Engineer: What surface does this nanobody cover on its target, the RNA-binding protein KhpA from Chloroflexota?

Target sequence: MADNQEPKTPEELVKYIASNLVENTDEISIETVEEENKIILRLTVDENDKGKIIGKNGKIAKSIRNVLKLASTKDKNRYILEII

Starting nanobody: QVQLVETGGGLVQPGGSLRLSCTASGFSLSDYGTNWVRQAPGKGLEWLSGISDPGDIKYYADSVKGRFTISRDNAKNTLYLQMNSLQPDDTAVYFCAKLPGKGSETMDPSAFDIWGQGTQVTVSS

Analyst: It covers an exposed strand and the neighbouring helices. CDR2 and the adjoining framework pair backbone to backbone with target L81 and I83, while CDR3 reaches target I54, G58 and R65. Numbering is sequential along each chain, with no antibody scheme. All structures and binding outcomes here are computed predictions, not measurements.

Engineer: Binder K58 pairs with that strand and rests against target E82. Which way does K58M shift affinity?

Analyst: Neither way; predicted affinity is unchanged, so the starting design remains the incumbent. Methionine keeps the backbone bonds and trades target E82 for I80, apparently an even exchange.

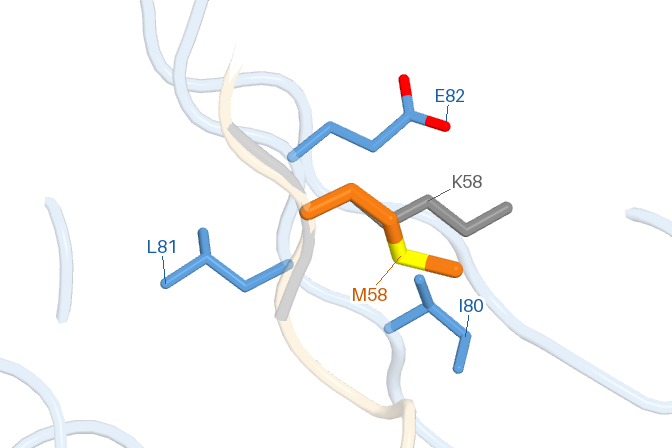
K58M beside target I80, L81 and E82, with the old side chain gray, the new one orange and target residues blue. These views use one predicted model apiece and draw its polar contacts as dashes; only those that persist from model to model count as bonds in the text.

Engineer: Binder S104 only grazes target N57. Would the S104N variant be preferred over the incumbent?

Analyst: No, neither is predicted to bind better, and serine stays. Asparagine brushes target N57 and G58, probably too lightly to matter.

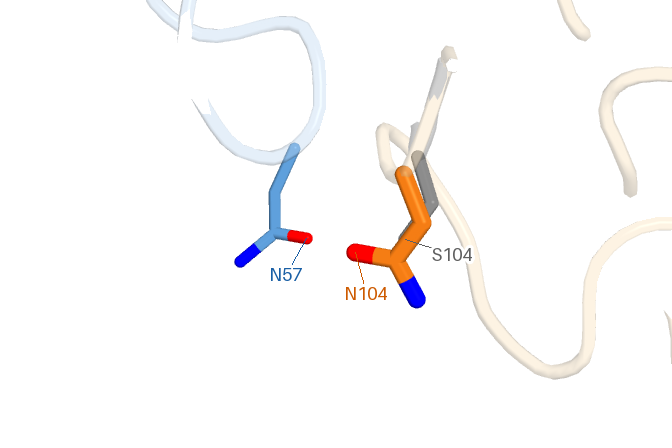
S104N beside target N57.

Engineer: Binder M107 lies against target I54. Does M107D make a stronger or weaker binder?

Analyst: Far weaker, by prediction. The variant has no reliable modelled placement, so its contacts cannot be read. Putting a charge where a hydrophobic side chain meets isoleucine is a plausible cause.

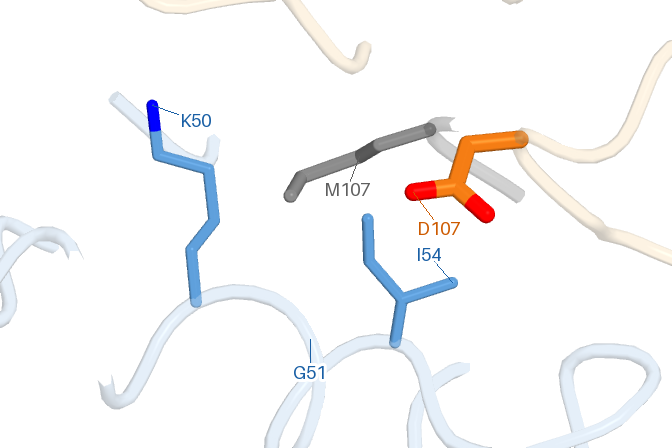
M107D with target K50, G51 and I54.

Engineer: Back to binder K58, alongside target E82. How would K58L fare against the incumbent?

Analyst: Likely better, and the edit is carried forward. Leucine keeps the strand pairing and touches both target I80 and E82. A branched hydrophobic side chain may fit this face of the strand better than flexible lysine or methionine.

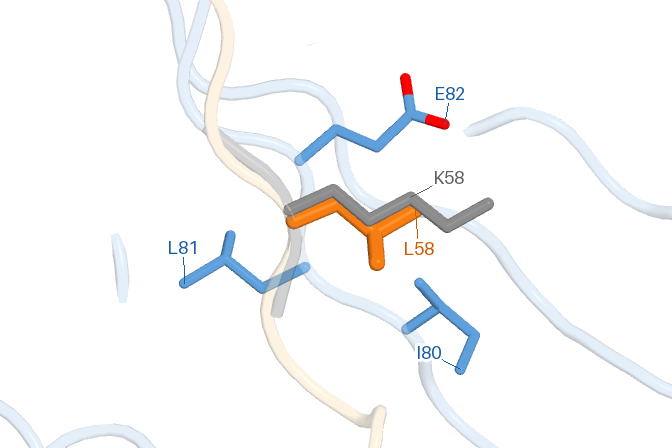
K58L with target I80, L81 and E82.

Engineer: In CDR3, binder E105 forms a salt bridge with target R65. In which direction does E105M move affinity?

Analyst: Upward; affinity likely rises, and this variant becomes the incumbent. Methionine gives up the bridge and settles against target I54, while binder Y59 and Y60 lose some packing on the strand. Covering hydrophobic helix surface seems to outweigh those losses.

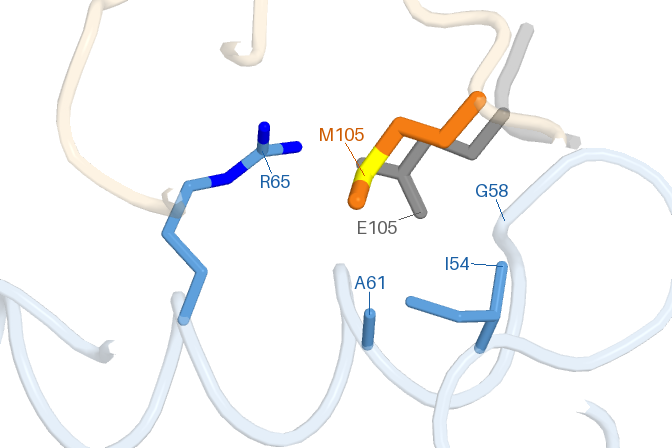
E105M with target I54, G58, A61 and R65.

Engineer: Binder D56 has a salt bridge to target R65 and a backbone bond to target L81. Would D56L be preferred?

Analyst: No, the incumbent is predicted to bind far better. Leucine keeps the backbone bond and reaches target L68, K69 and R78, but that packing apparently cannot replace the charge pairing with R65.

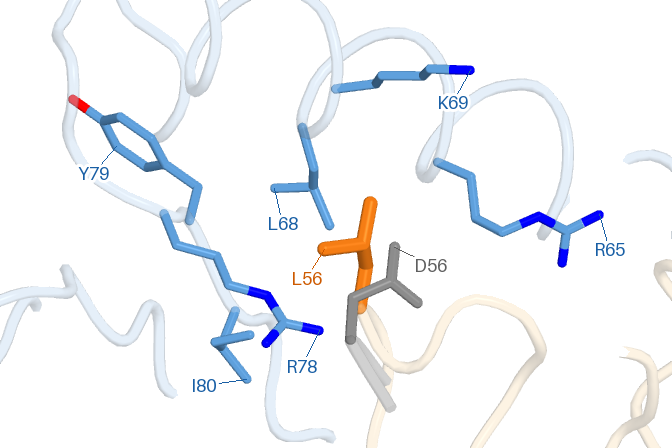
D56L with target R65, L68, K69 and R78.

Engineer: D56E keeps the charge facing target R65. Would you call that variant stronger or weaker?

Analyst: Weaker in the prediction, so aspartate stays. Glutamate retains the bridge and the backbone bond and also touches target L68. Those contacts don't explain the drop; perhaps the longer side chain bridges with poorer geometry.

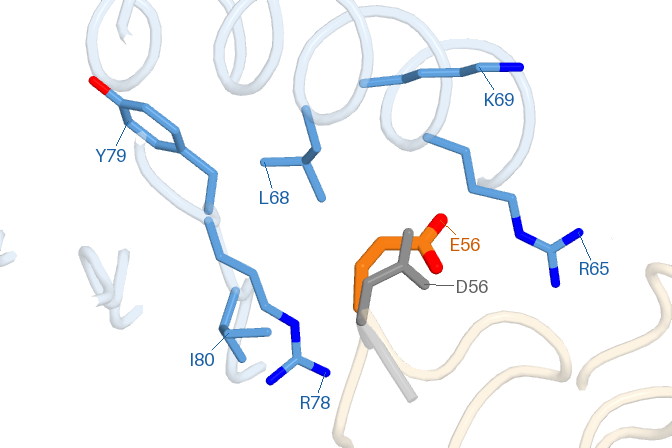
D56E with target R65, L68 and K69.

Engineer: Binder Y59 leans on target I54. Were the binder to carry Y59F, how would it fare?

Analyst: Likely on par with the incumbent, which is retained. Phenylalanine contacts target I54 and I83, suggesting that the ring does the work and the hydroxyl adds little.

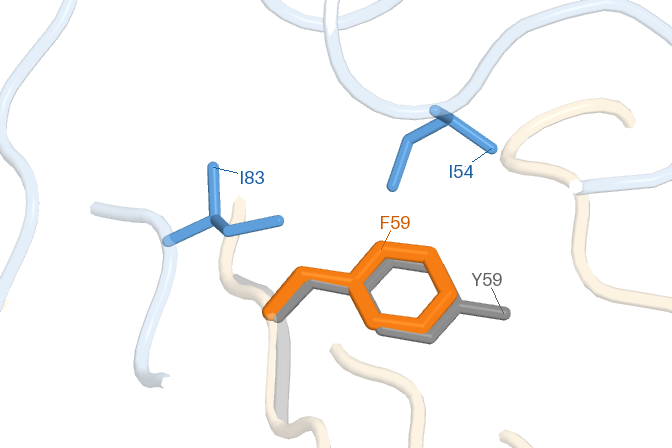
Y59F with target I54 and I83.

Engineer: Binder L58 sits across target I80 and E82. Predict the direction of affinity with L58E.

Analyst: Downward; affinity likely drops. Glutamate preserves the strand pairing and the contact with target I80, but brings a negative charge close to target E82, which probably repels it.

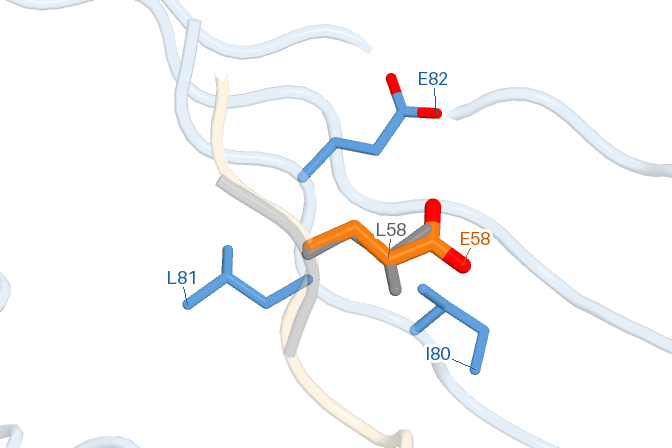
L58E with target I80, L81 and E82.

Engineer: L58V shortens that same side chain over target I80 and E82. Is this variant preferred?

Analyst: No, predicted binding is about equal, and leucine stays. Valine keeps the backbone bonds and target E82 but loses I80, while binder Y59 and Y60 regain packing on the strand. Either branched hydrophobic residue seems adequate.

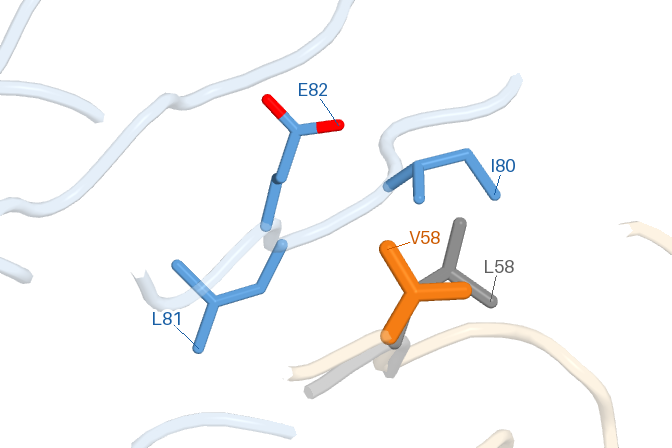
L58V with target I80, L81 and E82.

Engineer: Binder P54, in CDR2, just skims target R65 and R78. Is the binder stronger or weaker with P54E?

Analyst: Predicted to be far stronger, making this the new incumbent. Glutamate forms salt bridges with target R65 and K69, and its backbone hydrogen-bonds to target R78. Binder D53 also gains a bridge to R65, and binder M105 meets target K62. The likely reason is that an acidic cluster now complements this basic patch.

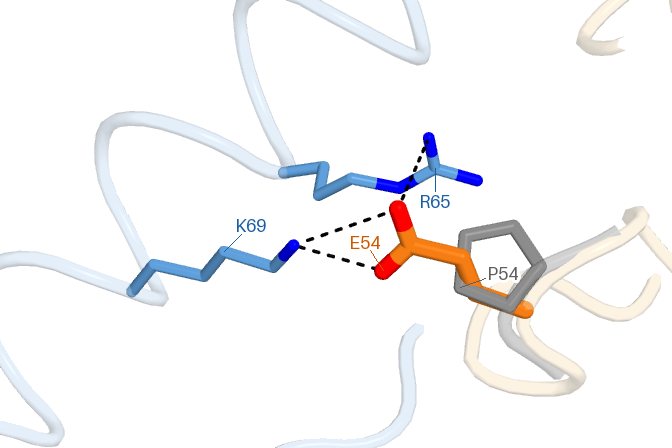
P54E with target R65 and K69.

Engineer: With binder D53 now bridging to target R65, how would D53Y fare?

Analyst: Likely far worse than the incumbent. Tyrosine finds no stable contact, and binder G103 and M105 both lose target K62, although binder G55 gains a backbone bond to target R78. Removing the charge and adding bulk may both contribute.

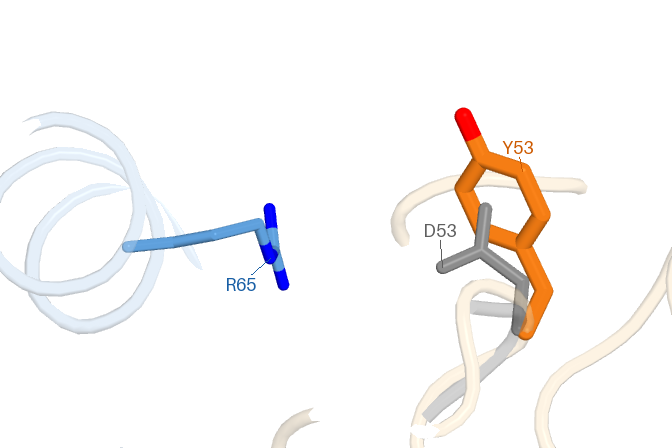
D53Y with target R65.

Engineer: Binder I57 nestles against target A61 and R65. Which way does I57L shift affinity?

Analyst: Sharply downward, in the prediction. Leucine keeps those neighbours and adds target K62 and L81, but binder D53 loses its bridge, and binder E54 and M105 lose packing on the helix. The different branching seems to disturb the surrounding contacts.

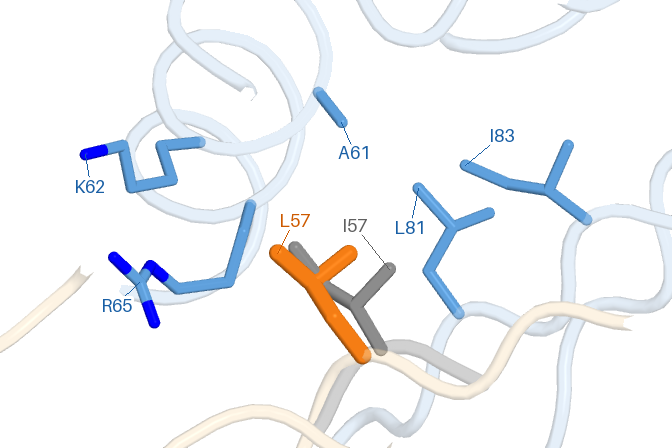
I57L with target A61, K62, R65 and L81.

Engineer: Binder S52 makes only glancing contact with target R65. Would S52R be preferred over the incumbent?

Analyst: No, the incumbent is expected to bind far better. Arginine has no lasting target contact, and binder D53 and E54 both lose their bridges to target R65. A large positive side chain probably disrupts the acidic cluster.

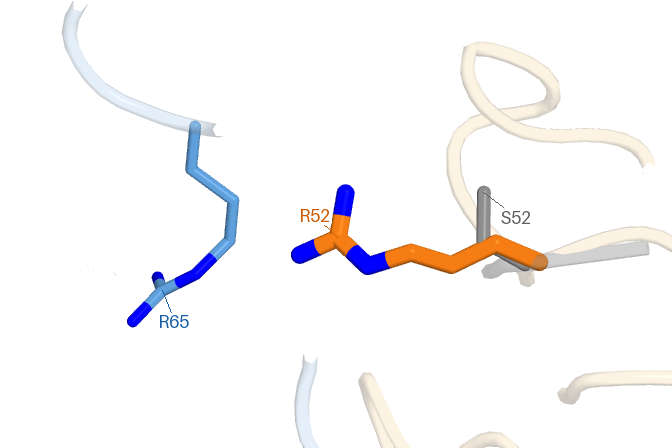
S52R with target R65.

Engineer: Binder M107 now rests on target K50 and I54. Would M107T give a stronger or weaker binder?

Analyst: Weaker, as modelled. Threonine hardly reaches target I54. Together with the aspartate variant, this suggests that the position needs a long hydrophobic side chain.

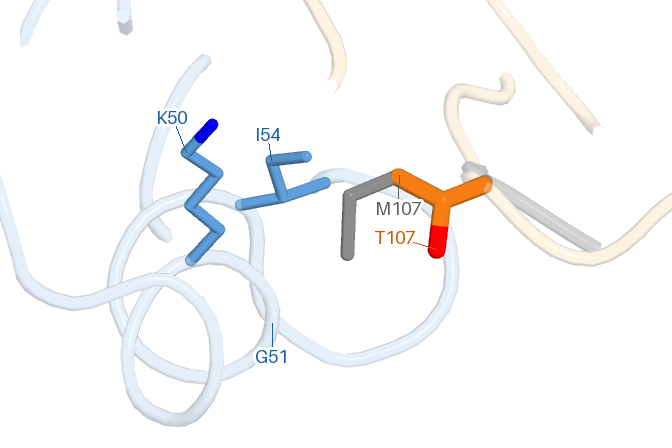
M107T with target K50, G51 and I54.

Engineer: Return to binder I57, against target A61 and R65. How would I57Y compare with the incumbent?

Analyst: Likely far worse. Tyrosine hydrogen-bonds to the backbone of target I53 and adds packing on target I54, L81 and I83. However, binder E54, G103 and M105 lose contacts with target R65, K62 and G58, respectively. As with leucine, local gains appear to come at the expense of the wider fit.

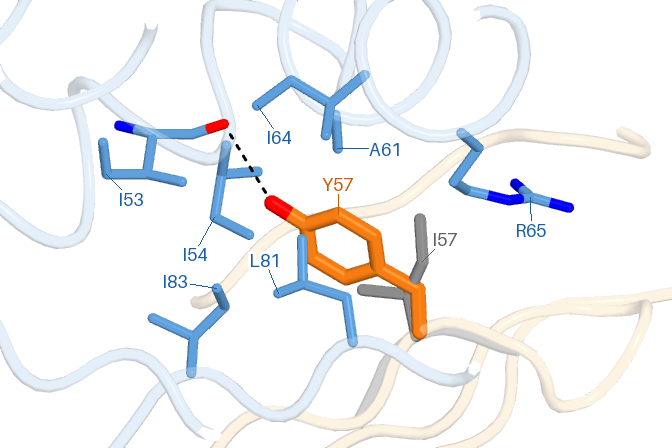
I57Y with target I53, I54, A61, R65, L81 and I83.

Engineer: Binder D56 still bridges to target R65. In which direction does D56Q take affinity?

Analyst: Downward; affinity likely drops steeply. Glutamine touches target L68 and hydrogen-bonds to target S72 and the Y79 backbone, but the bridge is gone, as is the one from binder E54 to target K69. Both neutral replacements do far worse, and glutamate plainly worse, suggesting that charge matters most and length next.

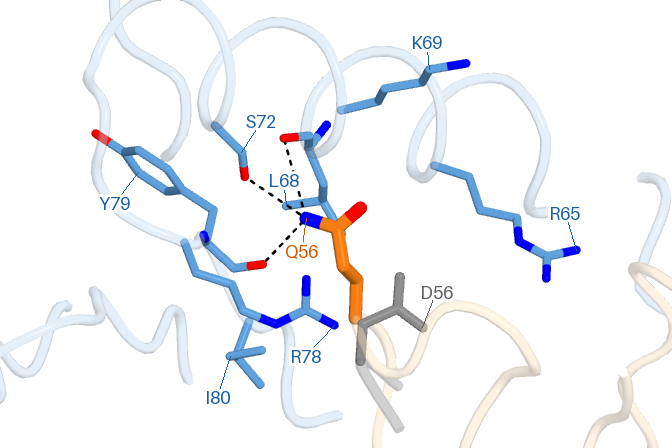
D56Q with target R65, L68, K69, S72 and Y79.

Engineer: Binder Y59 now covers target I54 and I83. Would the Y59N variant be preferred?

Analyst: No, predicted binding strongly favors the incumbent. Asparagine keeps only target I83, and binder I57 and M105 lose some packing too. Since phenylalanine is tolerated, the missing aromatic ring is the probable cause.

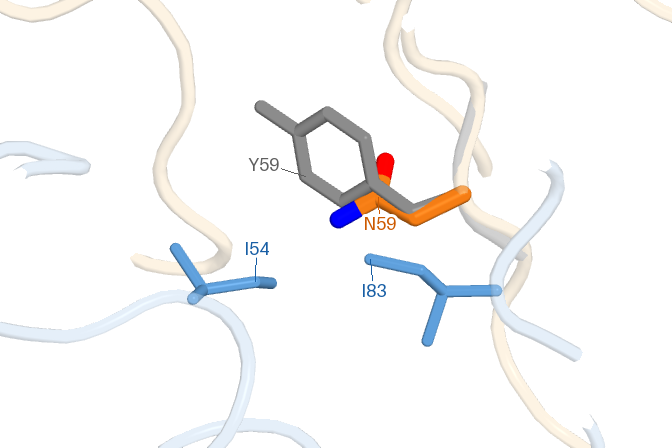
Y59N with target I54 and I83.

Engineer: Which design is best overall?

Analyst: The one carrying P54E, K58L and E105M. It is predicted to bind far better than the start, with a confidently modelled interface.

Final sequence: QVQLVETGGGLVQPGGSLRLSCTASGFSLSDYGTNWVRQAPGKGLEWLSGISDEGDILYYADSVKGRFTISRDNAKNTLYLQMNSLQPDDTAVYFCAKLPGKGSMTMDPSAFDIWGQGTQVTVSS

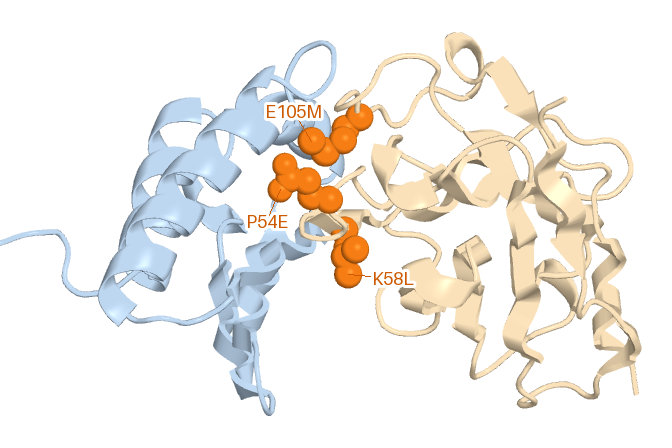
The final complex, with the target pale blue, the binder pale orange and the side chains from P54E, K58L and E105M as orange spheres.

Engineer: What does this target want from a binder?

Analyst: The predictions favor an acidic CDR2 cluster, with binder D53, E54 and D56 around target R65 and E54 also reaching target K69. Beside it, the backbones of binder positions 56, 58 and 60 pair with the target strand at L81 and I83.

They also favor closely fitted hydrophobic side chains on the binder: isoleucine at 57 against the helix, leucine or valine at 58 over the strand, and an aromatic ring at 59 on target I54 and I83. In CDR3, methionine suits both 105, which ends up against target G58, A61 and K62, and 107, against target K50 and I54.

They disfavor removing the cluster's acids, lengthening binder D56, placing arginine at binder 52, facing target E82 with another acid, and using small polar residues at binder 59 or 107. Reshaping binder I57 is disfavored too, even when the replacement touches more of the target.